Q: The target is bacterial NADH-quinone oxidoreductase subunit C.

Target sequence: MTAKEIINLLESRLTDAIDASVPDGMHPHIRVKPDRLIGLCTFLKEDPALRFDLLRCITAVDYPQRNEIELSYDLVSIPHVHAIAVKVSLDRVDPRIESASGIWAAAEWHEREAWDMMGVKFLNHPDPRRILMPEDWTGHPLRKDYQDPAEYHGWEIKP

Starting minibinder sequence: MRSFFRLGEGGSLSPKQFDKLEREFLDYYEEYKKNNPYFTPISAKEELKEIRKKFSKKTPINDQDWEDFQTLMILYVAREMRKQ

Predicted complex (target, then binder):
Amino acid sequence: MTAKEIINLLESRLTDAIDASVPDGMHPHIRVKPDRLIGLCTFLKEDPALRFDLLRCITAVDYPQRNEIELSYDLVSIPHVHAIAVKVSLDRVDPRIESASGIWAAAEWHEREAWDMMGVKFLNHPDPRRILMPEDWTGHPLRKDYQDPAEYHGWEIKP
Amino acid sequence: MRSFFRLGEGGSLSPKQFDKLEREFLDYYEEYKKNNPYFTPISAKEELKEIRKKFSKKTPINDQDWEDFQTLMILYVAREMRKQ
């Protein structure tokens, strides 16, 4: 299916789940309310016409001026050879969303990365530990207001 | 991509091995860049060279050295991603 066809199917089956859609361009995507994400993703995975069996990545983007953290779930169907991205916006102060690890096992590690780097809490995650920074690290390095330490284990960190 | 941060212990890393690690690290963040319109080219290249120089002289490399290497690489890449 094309991205436009995927979006039309979703809008017909999941009334009021989609806030916005961008069917054209280099990165076709939909924007979804956070509380509708799991239901929409379950449908994307299980529907025979959709079969989004691969979560390729989860990325988190910090938008301080909008007071938002944006997540992008990049989905691929291997059987149907089609793709779409699902985007959600979270409150920047306390970003929380339900874990997608029950839908795709790969979400487990992608979500640990988003927690580690950006501070997004994934509710009901099976193992919510840092994956890149040391376990006892304070702060989330990809947030726009993160300040590097002046040094790390004798290594000077220059601005 | 995460697996290259868990390369084996023992012995110093050659410049070729560091180039491989740096390339794999940057490739990881190229996929991130597709979903992030602020992402700019990595400009921390000289600092990454200094990190590699320090660790390429140390033999054997222990678990703390690997953690330090990974932490420094992430801090520098994250700094460049924040600057956009």

A: All structures and outcomes here are computed predictions, with no experiment to confirm them.

Q: What happens with proline in place of the binder's Gly8, and leucine in place of both Pro41 and Met81?

A: This mutant ranks far higher and becomes the parent, the design that further swaps build on. Gly8 and Pro41 have no steady contacts, whereas Pro8 rests on the target's Gly154 and Trp155. Leu41 nestles against target Met117, Leu132 and Leu142, its backbone hydrogen-bonding to Glu113. Leu81 keeps methionine's contact with Leu142. Covering more hydrophobic surface probably helps, but the pose also shifts, and no single swap can take the credit.

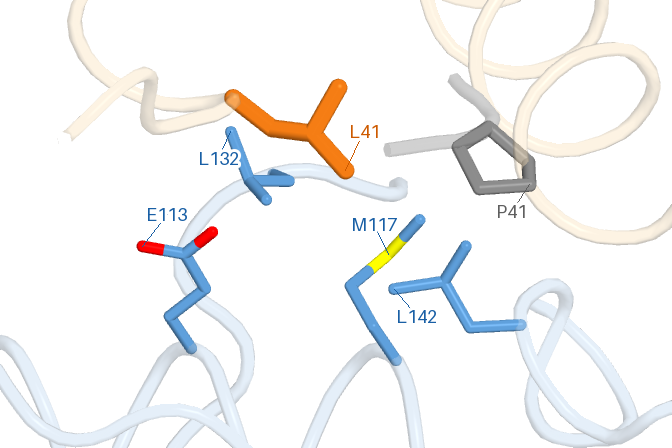
Leucine (orange) in place of Pro41 (gray, old binder overlaid on the new pose), with target Glu113, Met117, Leu132 and Leu142 in blue. Throughout, dashed lines are the polar contacts of just the one model drawn; the description keeps to bonds found in a majority of the models.

Q: What about lysine in place of Arg6, leucine in place of Phe18 and serine in place of Arg79?

A: The ranking is about the same, so the parent stays. Lys6 keeps a backbone hydrogen bond with target Glu156 but loses the salt bridge, and Leu18 still meets target Trp155. Ser79 gives up a salt bridge to target Asp148 and a hydrogen bond to Lys158. Easing repulsion between binder Arg6 and that lysine may offset the losses.

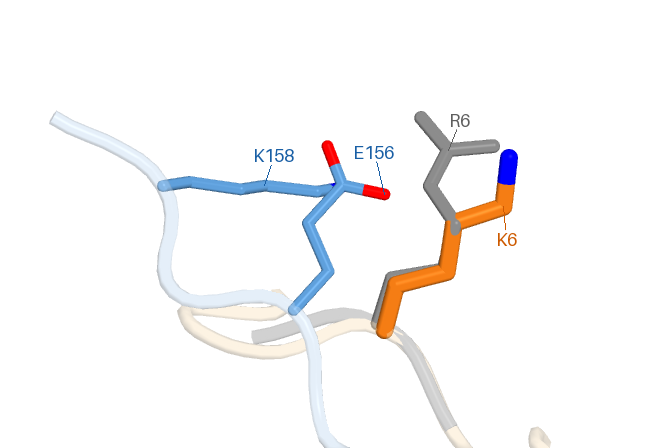
Lysine in place of Arg6, with target Glu156 and Lys158.

Q: And glycine in place of Pro8, glutamate in place of Leu41 and valine in place of Arg79?

A: These are predicted to destabilize the complex greatly and are dropped. Positions 8 and 41 lose their steady contacts, and the pose shifts. Val79 touches target Pro159 but cannot make arginine's polar bonds. Charged glutamate probably suits Leu41's hydrophobic patch poorly, though its effect is not isolated.

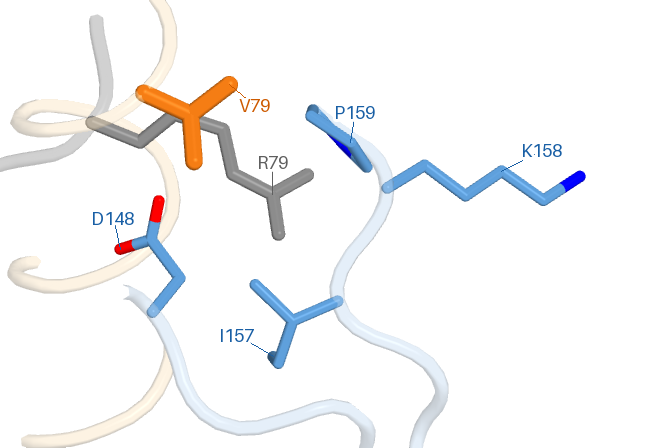
Valine in place of Arg79, with target Asp148, Ile157, Lys158 and Pro159.

Q: How about aspartate in place of Arg6, leucine in place of Lys45 and glutamate in place of Gln84?

A: The mutant ranks about level with the parent, which stays. Asp6 loses its hold on target Glu156. Leu45 still lies against target Leu132 but cannot hydrogen-bond to Ile131 as lysine does, and position 84 only grazes target Lys144 either way. The lost bonds seem dispensable in this combination.

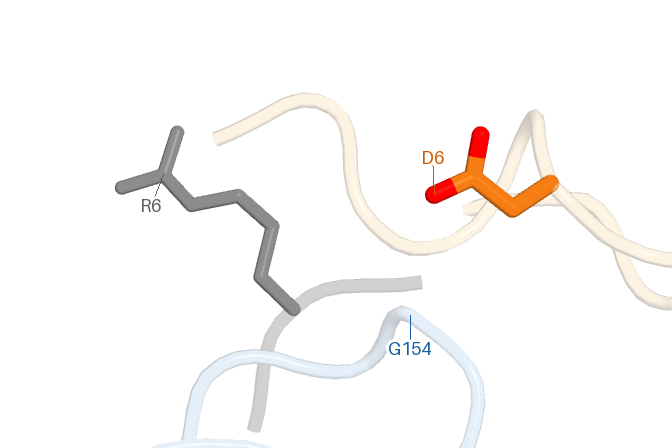
Aspartate in place of Arg6, old binder overlaid on the new pose, with target Gly154.

Q: What comes of aspartate in place of Ser3, glutamate in place of Phe5 and valine in place of Thr71?

A: Predicted stability is essentially unchanged, and the parent stays. Glu5 trades contact with target Ile157 for a salt bridge to Lys158, but sits near the like-charged Glu156, so gains and losses may cancel. Val71, shaped much like threonine, keeps the contacts with target Pro134, Trp137 and Tyr152.

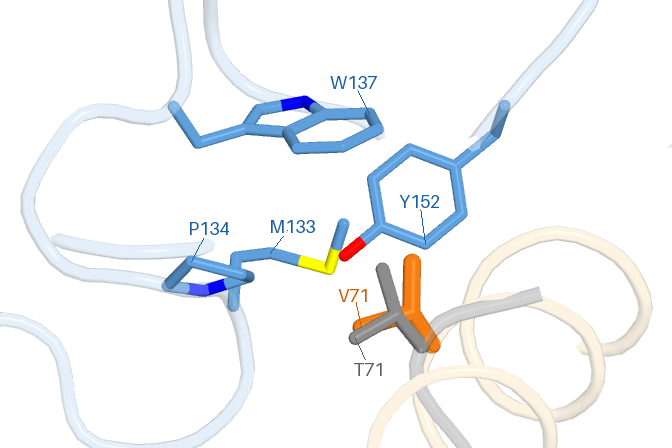
Valine in place of Thr71, with target Met133, Pro134, Trp137 and Tyr152.

Q: And tyrosine in place of each of Phe5, Arg6 and Arg82?

A: That ranks lower and is set aside. Binder Arg82 lies along a target loop, hydrogen-bonding to Pro141 and Lys144 and pairing with Asp148, while Tyr82 touches only Leu142. Tyr5 moves from target Ile157 to Trp155, and Tyr6 loses the Glu156 salt bridge. Losing Arg82's network is a plausible cause.

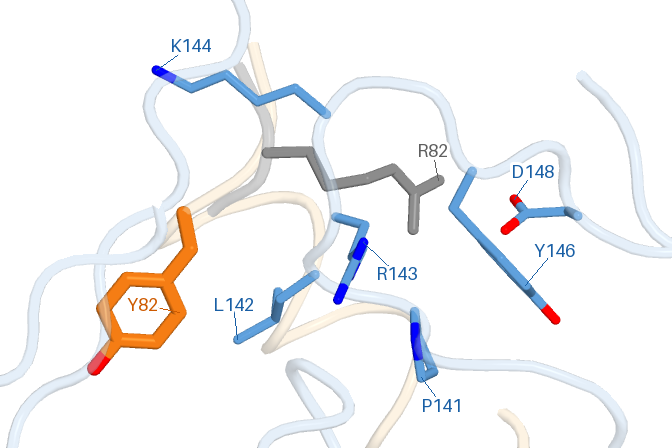
Tyrosine in place of Arg82, with target Pro141 through Lys144, Tyr146 and Asp148.

Q: What about lysine in place of both Arg6 and Leu7, with alanine in place of Thr71?

A: Together they are predicted to stabilize the complex, giving a new parent. Lys6 keeps its backbone bond to target Glu156, shedding both the salt bridge and the like-charge approach to Lys158. Lys7 leans on target Trp155 as leucine does. Ala71 retains target Pro134 but leaves Trp137 and Tyr152. Binder Arg2 gains a hydrogen bond to target Pro159, though the contacts do not clearly explain the improvement.

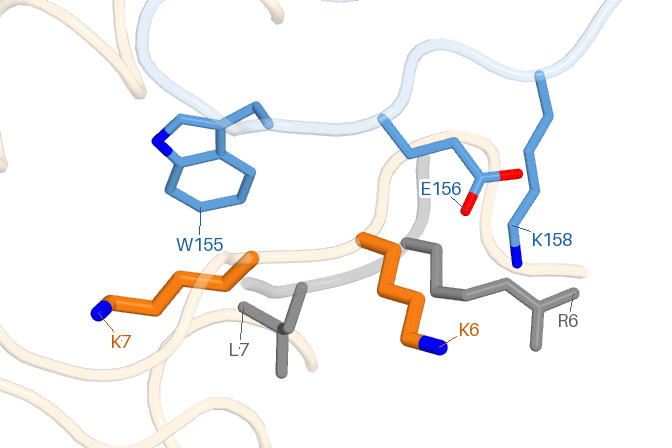
Lysine in place of Arg6 and Leu7, with target Trp155, Glu156 and Lys158.

Q: How do asparagine in place of Phe5, aspartate in place of Arg79 and histidine in place of Arg82 fare?

A: The mutant ranks far lower and is discarded. Its placement is too uncertain to read contacts from. In the parent, Phe5 covers target Trp155 and Ile157, and both arginines pair with target Asp148. Removing that ring and those positive charges could undermine both sites.

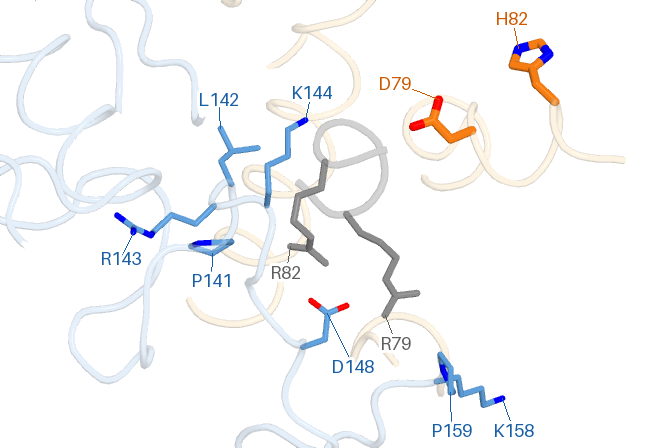
Histidine in place of Arg82 and aspartate in place of Arg79, overlaid on the parent's pose, with target residues including Leu142, Asp148 and Lys158.

Q: And leucine in place of Phe18, with methionine in place of Ile42?

A: This pair ranks higher and is carried forward. Leu18 preserves the contact with target Trp155, while the longer, flexible Met42 reaches target Ile131 as well as Leu132. Binder Gln64 also gains a hydrogen bond to target His153. Methionine's reach may help, but neither swap appears alone.

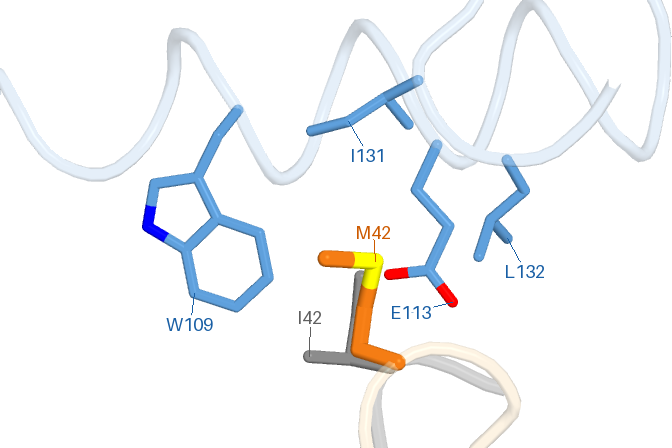
Methionine in place of Ile42, with target Trp109, Glu113, Ile131 and Leu132.

Q: What about asparagine in place of Met1, isoleucine in place of Leu13 and lysine in place of Gln70?

A: They are predicted to destabilize the complex greatly, so the parent stays. Positions 1 and 70 have no steady contact before or after, and Ile13 gains one with target Trp155. Binder Phe4 slips off target Ile157, but the contacts hardly explain so large a drop.

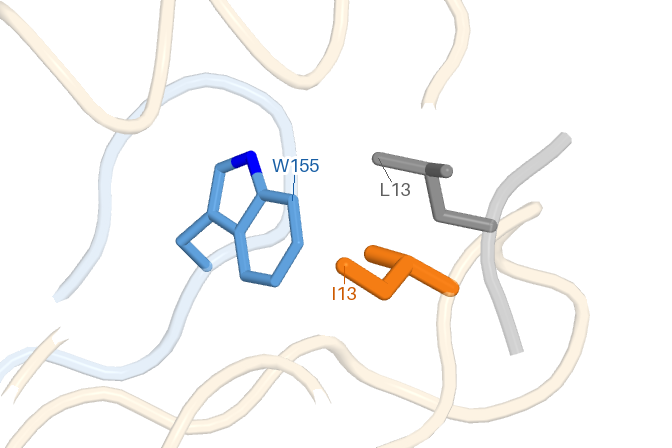
Isoleucine in place of Leu13, with target Trp155.

Q: What follows from glutamine in place of both Lys7 and Arg79, plus methionine in place of Phe69?

A: The result ranks far lower and is not kept. Gln7 stays on target Trp155, and Met69 meets that ring more fully. Gln79 replaces the salt bridge to target Asp148 with a hydrogen bond. Elsewhere, binder Phe4 and Gln64 lose contacts. The missing charge may matter, but the earlier Ser79 mutant holds level without it.

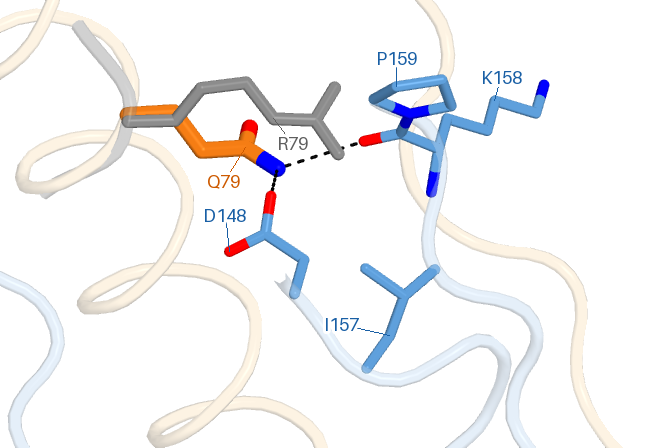
Glutamine in place of Arg79, with target Asp148, Ile157, Lys158 and Pro159.

Q: And phenylalanine in place of Lys7, with tryptophan in place of Ile74?

A: This ranks lower, leaving the parent unchanged. Phe7 keeps the contact with target Trp155. Ile74 fits against target Leu132 and Met133, but Trp74 meets only Leu132, and binder Leu41 and Met42 lose some packing while gaining backbone bonds to target Glu113. The large ring may crowd this patch.

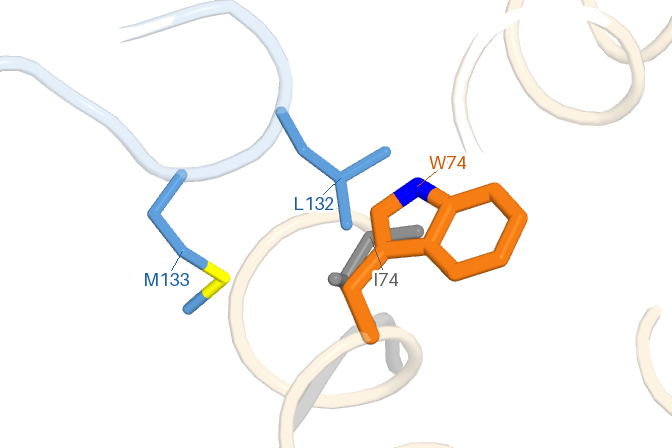
Tryptophan in place of Ile74, with target Leu132 and Met133.

Q: How about alanine in place of Glu46 and arginine in place of Lys53?

A: The ranking hardly moves, and the parent stays. Neither position, in the binder's second helix, steadily touches the target before or after, which probably explains it.

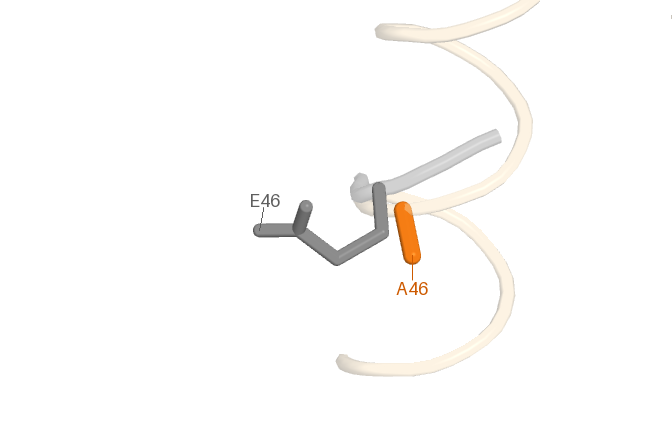
Alanine in place of Glu46, with no target residue close enough to draw.

Q: What about phenylalanine in place of both Leu41 and Leu81, with tryptophan in place of Phe69?

A: These swaps are predicted to destabilize the complex and are dropped. Phe41 keeps leucine's partners and adds target Glu113, while Phe81 stays on target Leu142. Trp69 settles against target Trp155, but binder Asp68 loses its hydrogen bond and packing there. The added bulk may disturb the existing fit.

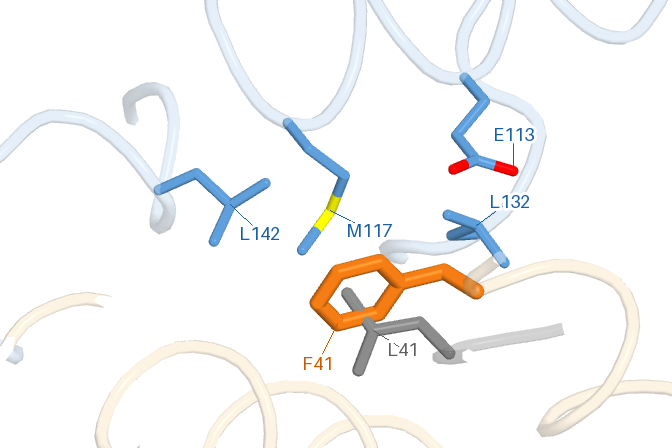
Phenylalanine in place of Leu41, with target Glu113, Met117, Leu132 and Leu142.

Q: And methionine in place of Glu24, with aspartate in place of Ser43?

A: Predicted stability stays about the same, and neither is kept. Old and new side chains alike lack steady target contacts, so their charges probably matter little.

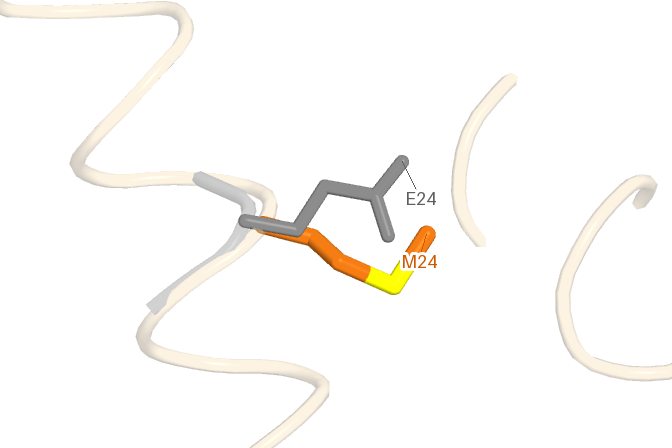
Methionine in place of Glu24, with no target residue close enough to draw.

Q: Which design is best overall?

A: The current parent, which ranks far higher than the start and has a confidently predicted interface. It carries Lys6, Lys7, Pro8, Leu18, Leu41, Met42, Ala71 and Leu81.

Final sequence: MRSFFKKPEGGSLSPKQLDKLEREFLDYYEEYKKNNPYFTLMSAKEELKEIRKKFSKKTPINDQDWEDFQALMILYVARELRKQ

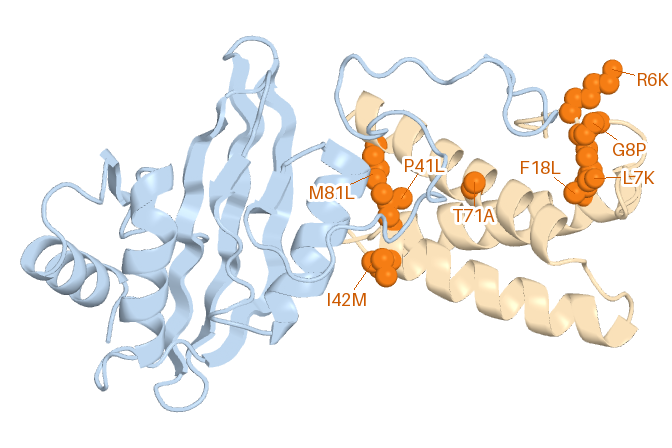
The final complex, with the target pale blue, the binder pale orange and side chains that differ from the start as orange spheres.

Q: What does this target want from a binder?

A: The predictions favor medium-sized hydrophobic side chains at binder positions 41, 42, 74 and 81, covering target Met117, Ile131, Leu132, Met133 and Leu142. They also favor nonpolar surface around target Trp155, supplied by binder Phe5, Pro8, Leu18, Leu72 and Lys7's carbon chain.

Polar contacts complete the modelled fit. The backbones of binder Phe4 and Lys6 pair with target Lys158 and Glu156, binder Asp68 hydrogen-bonds to target His153 and Trp155, and binder Arg79 and Arg82 form salt bridges with target Asp148.

Since the swaps come in groups, the cautions are inferences: avoid a negative charge at binder position 41, larger aromatics at 41, 69, 74 and 81, and replacing Arg82. Arg79 is safer kept too, although one mutant tolerates serine there.